A tyrosine set among positively charged side chains gives this site its character: an aromatic surface that can be packed against, surrounded by arginines and lysines that call for negative charge. The target is a C-type lectin domain-containing protein from Archelosauria, and the sequence shown may be one domain of it. The binder is a 72-residue minibinder.

Target sequence: DFCNENLAFPDCVTSIFTCLGLSTSFDDELHNVLLNLRQRLFQLEGVLALNGKITKVGEKIFASNGKEVNFSSALESCEETGGTLATPMNEEENKAIMGIVKQYNRYAYLGIKESDAAGQFKYMNGQPLNYTNWQQYEPNGKGTEKCVEMYTDGNWKDRKCNLYRLTVCEY

Starting binder sequence: QPPPPEPRALIARVQANPNEDPDAVLQRLRNAVRQGQDPQDVLQEYEPDAEDGDAGSFSPEEREALAAYLQQ

The tyrosine is Tyr107 of the target. Arg106 and Arg165 lie close by, with Arg159, Lys160 and Lys146 further along the site and Glu68 as an acidic exception. The starting binder met this surface with helix 3, the loop after it and the beginning of helix 4. Structures and outcomes alike are computed here, and none of them is a laboratory measurement.

## Candidate 1: Q35R/Q44R/P48A

This triple substitution was predicted to weaken binding greatly, and the starting design remained the running best. Gln35, on helix 2, had no steady target contact. Gln44, on helix 3, packed on Tyr107 and Arg165 and hydrogen-bonded through its side chain to the backbone of Tyr107. Pro48, in the following loop, made a backbone hydrogen bond to Lys160. The model gave no reliable placement for the new complex, so its contacts cannot be read. One likely factor is charge, since Arg44 would have added a positive group beside the target's arginines.

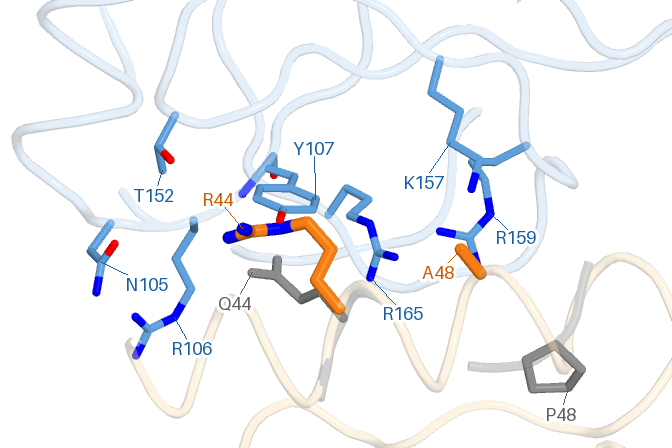
Q44R and P48A laid onto the earlier design's pose, with the old side chains gray, the new ones orange and target residues including Arg106, Tyr107 and Arg165 blue. Dashes in these pictures mark polar contacts in a single prediction; the discussion ignores those that don't recur across predictions.

## Candidate 2: G56E/R63H

Together these substitutions were computed to be highly unfavorable, and the running best did not change. Gly56, in the loop before helix 4, gave a backbone hydrogen bond to Lys160. Arg63, on helix 4, formed a salt bridge with Glu68 of the target, although it also sat near Arg106 and Arg165. Again no dependable pose emerged. Histidine is usually much less positively charged than arginine, so a weaker pairing with Glu68 may have contributed; the contacts do not separate that from the effect of G56E.

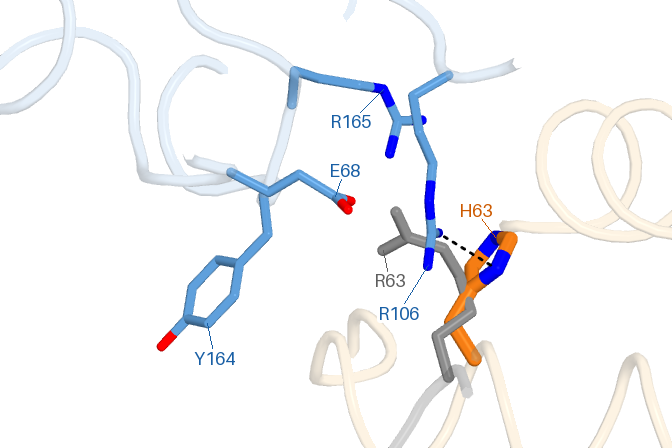
R63H beside target residues Glu68, Arg106, Tyr164 and Arg165.

## Candidate 3: E47A/R63Q

The pair was predicted to be severely harmful and was not carried forward. Glu47, in the loop after helix 3, formed a salt bridge with Arg165, packed on Leu163 and made a backbone hydrogen bond to Arg159. Arg63 paired with Glu68. Alanine and glutamine are both uncharged, so neither salt bridge could survive, which probably explains part of the loss. The binder's position could not be modelled with confidence, and the two changes cannot be ranked against each other.

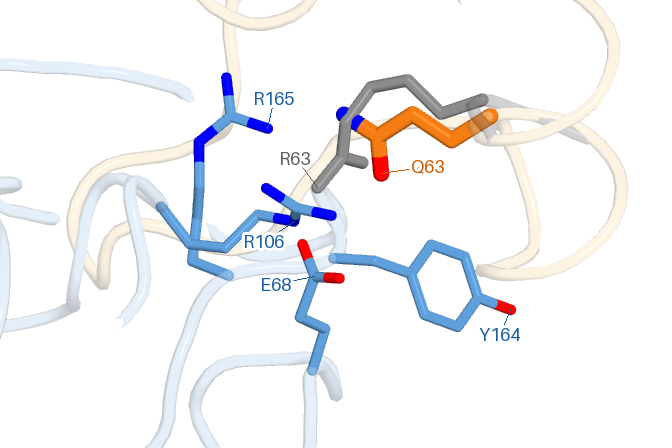
R63Q laid onto the earlier design's pose, near target residues Glu68, Arg106, Tyr164 and Arg165.

## Candidate 4: E47W/G56Q

A large loss of binding was predicted for this combination, leaving the starting design in place. Glu47 was again the partner of Arg165, and Gly56 the source of a backbone hydrogen bond to Lys160. Tryptophan offers a broad aromatic surface but no negative charge, so losing the ionic contact with Arg165 is a plausible cause. With no trustworthy pose, the share owed to G56Q stays unknown.

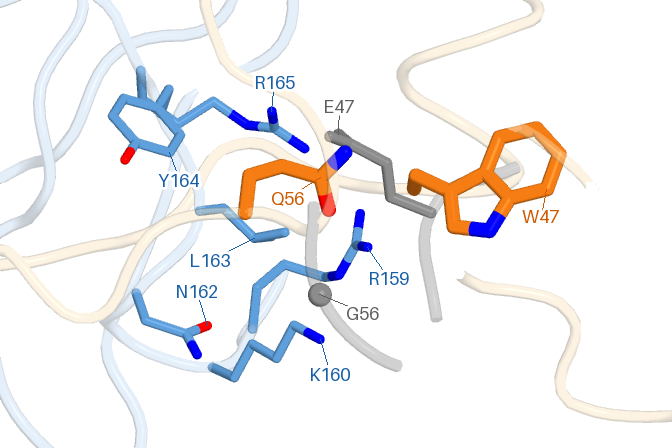
E47W and G56Q laid onto the earlier design's pose, with target residues including Arg159, Lys160, Leu163 and Arg165.

## Candidate 5: P48E/S59F

This candidate was predicted to weaken binding, plainly though not drastically, and it was set aside. Here the pose could be read. Glu48 gained salt bridges with Arg159 and Arg165, a hydrogen bond to Tyr151, and packing on Tyr107, Tyr151 and Arg159. Phe59 packed on Tyr164, which Ser59 had only grazed. Against this, the backbone hydrogen bond from position 48 to Lys160 disappeared, as did Glu45's contacts with Tyr151 and Glu47's backbone hydrogen bond to Arg159. The new glutamate also lay near Glu149, a like charge. The gains may simply have displaced contacts that mattered more.

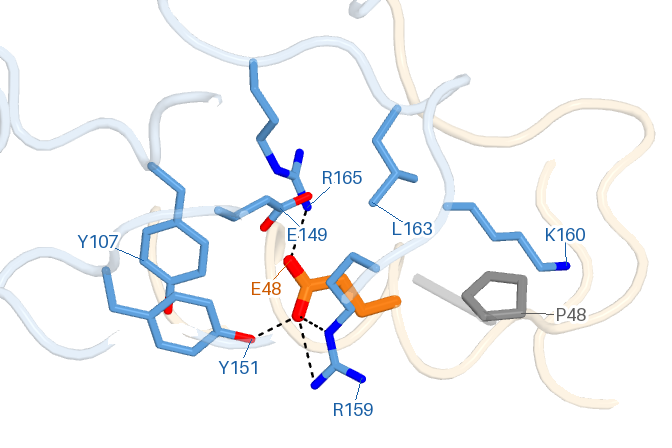
P48E among target residues Tyr107, Glu149, Tyr151, Arg159, Lys160, Leu163 and Arg165.

## Candidate 6: Q44N/E45L/S57T

These three substitutions were computed to be strongly unfavorable, and the running best stood. Gln44 held Tyr107 and Arg165. Its helix 3 neighbor, Glu45, hydrogen-bonded to and packed on Tyr151 and formed a salt bridge with Lys157, while Ser57, in the loop before helix 4, packed on Leu163. Leucine can form neither a hydrogen bond nor a salt bridge through its side chain, a likely contributor. The complex had no dependable modelled pose.

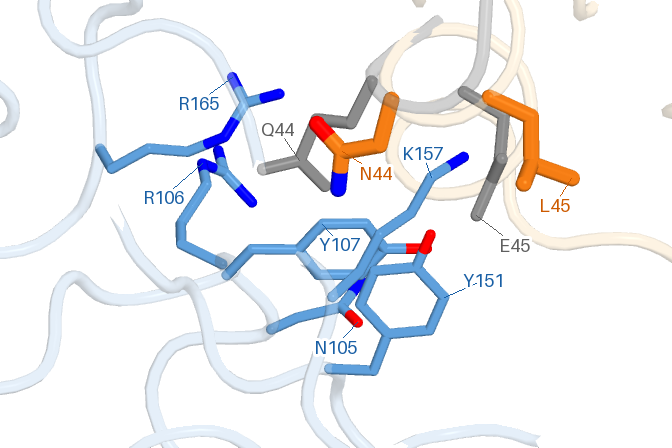
Q44N and E45L laid onto the earlier design's pose, with target residues including Tyr107, Tyr151, Lys157 and Arg165.

## Candidate 7: E51K/E64M

The double substitution was predicted to be very harmful and was dropped. Glu51, in the loop, packed on Lys160; Glu64, on helix 4, formed a salt bridge with Arg106. Lysine at 51 would place like charges together, and methionine at 64 cannot make an ionic contact. Either loss could have mattered, but the binder had no settled pose from which to tell.

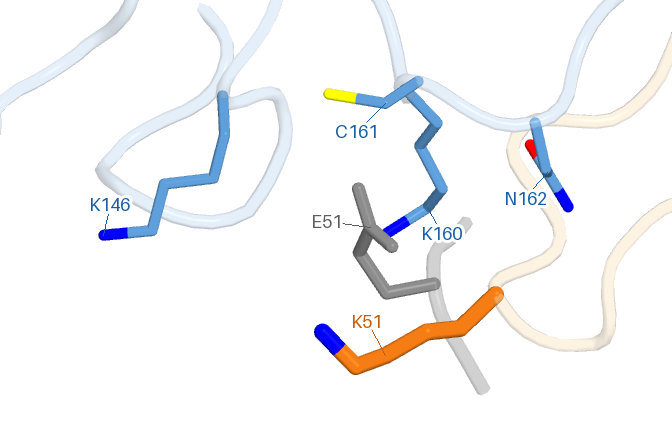
E51K near target residues Lys146, Lys160, Cys161 and Asn162.

## Candidate 8: Q44R/P48S

Binding was predicted to weaken sharply with this pair, so the starting design was kept. Position 44 again exchanged its contacts with Tyr107 and Arg165 for a positive side chain, and position 48 exchanged proline for serine. As in candidate 1, repulsion from the target's arginines is a reasonable inference. The modelled placement was unreliable, and P48S cannot be judged separately.

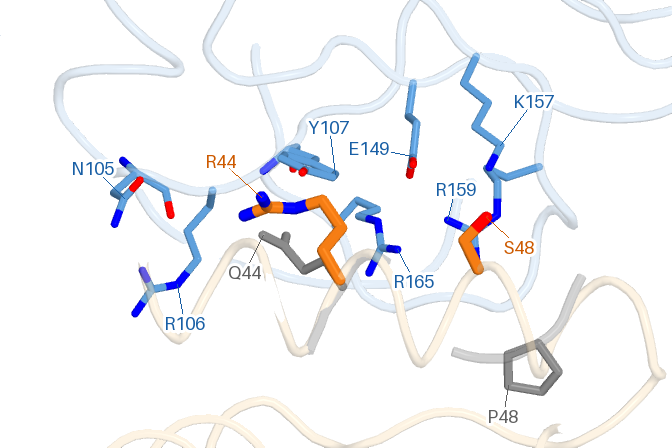
Q44R and P48S laid onto the earlier design's pose, with target residues including Arg106, Tyr107, Arg159 and Arg165.

## Candidate 9: Q44M/S59T

This pair was predicted to strengthen binding clearly, and it became the new running best. Met44 gave up the side-chain hydrogen bond to the backbone of Tyr107 but packed on Arg106 as well as Tyr107 and Arg165. The backbone hydrogen bonds from position 44 to Arg159 and Arg165 remained. Thr59, in the loop, touched Tyr164 only lightly, much as serine had. Methionine's longer, nonpolar side chain probably suits this packing surface, though S59T was not tested apart from it.

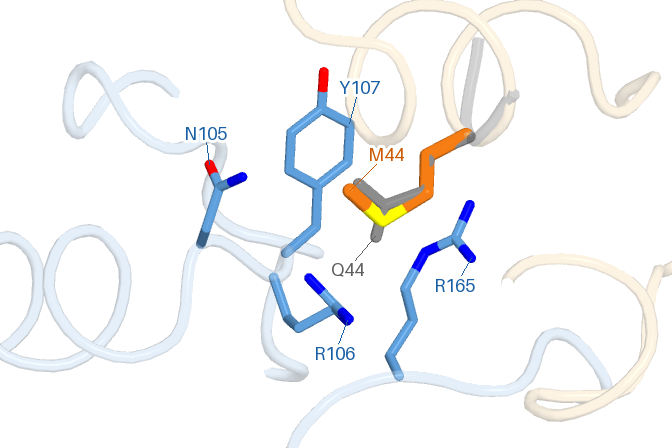
Q44M beside target residues Asn105, Arg106, Tyr107 and Arg165.

## Candidate 10: G53K/F58S/E64L

Measured against the improved design, this triple substitution was computed to be severely unfavorable, and it was not adopted. Gly53 made a backbone hydrogen bond to Lys160, Phe58 lightly touched Tyr164, and Glu64 paired with Arg106. Lys53 would bring positive charge toward Lys160, while Leu64 would remove the negative partner of Arg106. These electrostatic losses may account for the result, but no reliable pose was available to confirm it.

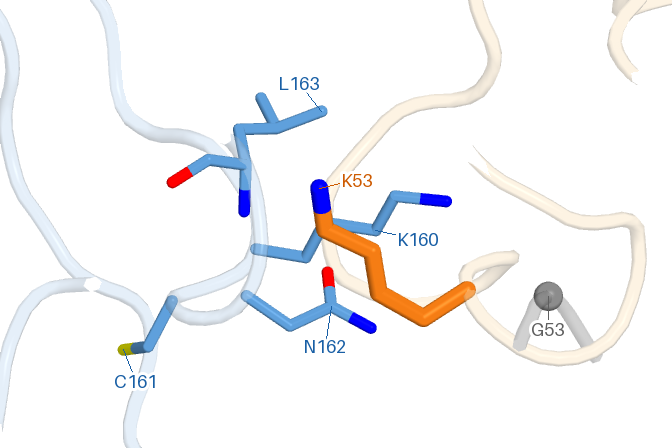
G53K laid onto the earlier design's pose, near target residues Lys160, Cys161, Asn162 and Leu163.

## Candidate 11: M44E/E45Q/S57N

The combination was predicted to be greatly harmful, and the design with Met44 stayed the running best. Met44 packed on Arg106, Tyr107 and Arg165; Glu45 bonded to and packed on Tyr151; Ser57 packed on Leu163. A glutamate at 44 might have been expected to suit the nearby arginines, so charge alone does not explain the outcome. Without a trustworthy pose, the cause remains open.

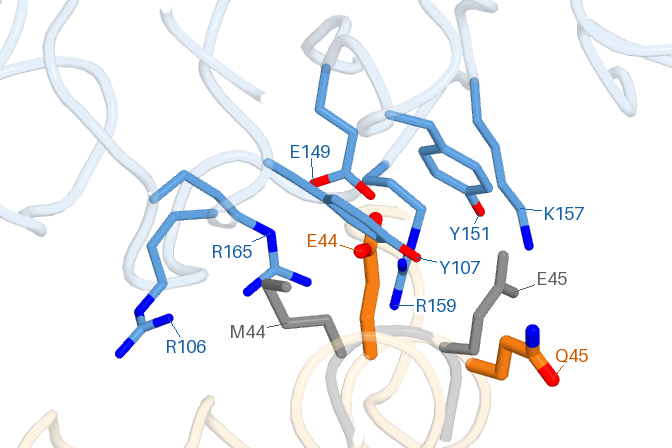
M44E and E45Q laid onto the earlier design's pose, with target residues including Arg106, Tyr107, Tyr151 and Arg165.

## Candidate 12: D41K/E45D/A50N

These substitutions were together computed to be clearly favorable, and all three were carried forward. On helix 3, Lys41 kept the packing on Tyr107 and added packing on, and a hydrogen bond to, Thr152. Asp45 left Tyr151 and instead hydrogen-bonded to and packed on Tyr107. In the loop, Asn50 hydrogen-bonded to Lys160, which Ala50 had scarcely touched. The added polar contacts are a sensible explanation, but their separate contributions are unknown.

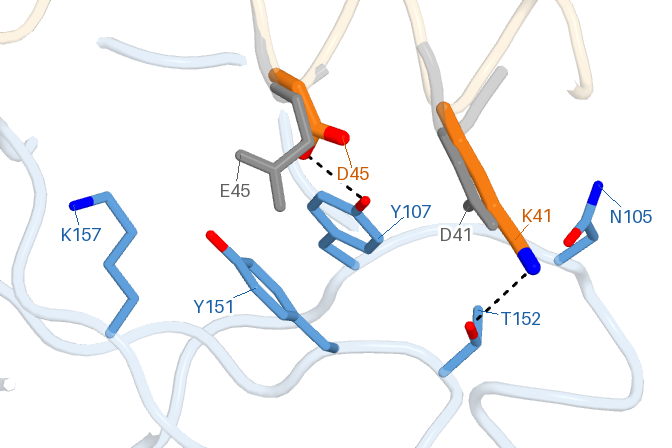
D41K and E45D among target residues Asn105, Tyr107, Tyr151, Thr152 and Lys157.

## Candidate 13: D49I/R63L

This pair was predicted to weaken binding greatly and was rejected. Asp49, in the loop, had formed salt bridges with Lys146 and Arg159 and a side-chain hydrogen bond to the backbone of Lys160; Ile49 held no steady contact. Leu63 only grazed Arg106, and the pairing with Glu68 was gone. New contacts from Gln40 to Arg106 and from Glu47 to Arg159 did not compensate, while Lys41 and Met44 lost packing. Replacing two charged side chains with nonpolar ones probably cost the interface its ionic anchors.

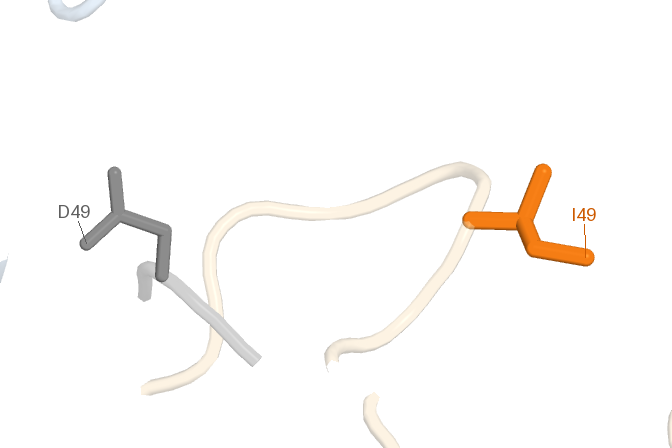
D49I with the old binder laid onto the new pose, where no target residue is close enough to be drawn.

## Candidate 14: K41W/D45F/N50K

The three substitutions were predicted to be extremely harmful, so the running best was retained. Lys41 had contacted Tyr107 and Thr152, Asp45 had bonded to Tyr107, and Asn50 had bonded to Lys160. Phenylalanine cannot hydrogen-bond through its side chain, and Lys50 would set like charge against Lys160; both are plausible contributors. No dependable pose was obtained.

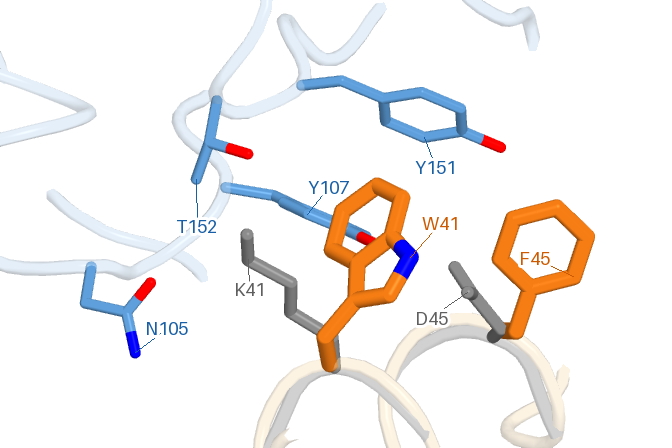
K41W and D45F laid onto the earlier design's pose, near target residues Asn105, Tyr107, Tyr151 and Thr152.

## Candidate 15: Q40N/P48E

This pair was computed to be unfavorable by a plain margin, and it was not carried forward. Asn40, on helix 3, still packed on Arg106, as Gln40 had. Glu48 again gained salt bridges with Arg159 and Arg165 and contacts with Tyr151, and Glu51 gained salt bridges with Lys146 and Arg159. Yet the pose shifted, Lys41 lost Tyr107 and Thr152, and the backbone hydrogen bond from position 48 to Lys160 vanished. As with candidate 5, new ionic contacts may have come at the expense of the established fit.

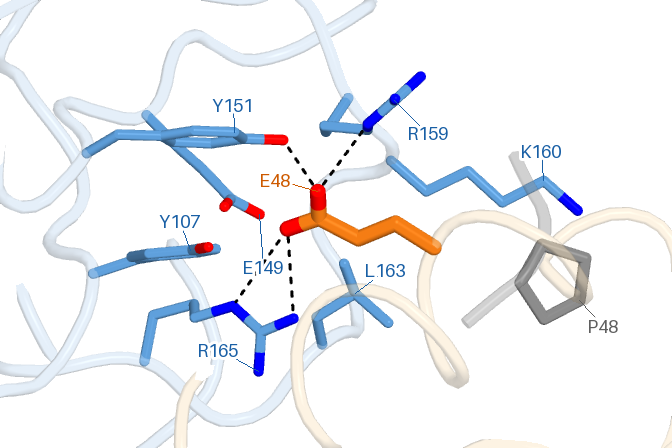
P48E among target residues Tyr107, Glu149, Tyr151, Arg159, Lys160, Leu163 and Arg165.

## The final design

The best design overall was candidate 12, which combined D41K, Q44M, E45D, A50N and S59T. It was predicted to bind far more strongly than the starting design.

Final binder sequence: QPPPPEPRALIARVQANPNEDPDAVLQRLRNAVRQGQDPQKVLMDYEPDNEDGDAGSFTPEEREALAAYLQQ

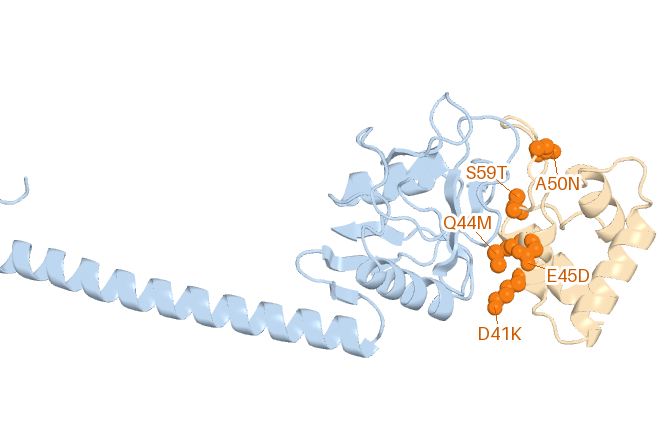
The whole final complex, with the target pale blue, the binder pale orange and the side chains that differ from the start shown as orange spheres.

## What this target wants from a binder

The predictions favor a helix 3 that covers Tyr107 with mixed chemistry. Position 44 favors methionine, which packs on Tyr107 and its neighboring arginines; arginine, asparagine and glutamate there all appeared in losing combinations. Position 45 favors a short acid, aspartate, over leucine, glutamine or phenylalanine, and position 41 favors lysine over tryptophan.

In the loop, the predictions favor keeping Glu47 for Arg165 and Asp49 for Lys146 and Arg159, with Asn50 reaching Lys160. Pro48 is best left alone: alanine, serine and glutamate all came with losses, even when glutamate gained salt bridges. Gly53 and Gly56 also seem best kept, since every candidate that replaced either one fared much worse. On helix 4, Glu64 suits Arg106 and Arg63 suits Glu68.

The main things to avoid are added positive charge facing the basic surface and nonpolar replacements for acids that form salt bridges. Most of these lessons come from combined substitutions, so they are guides to what the predictions favor, not isolated effects.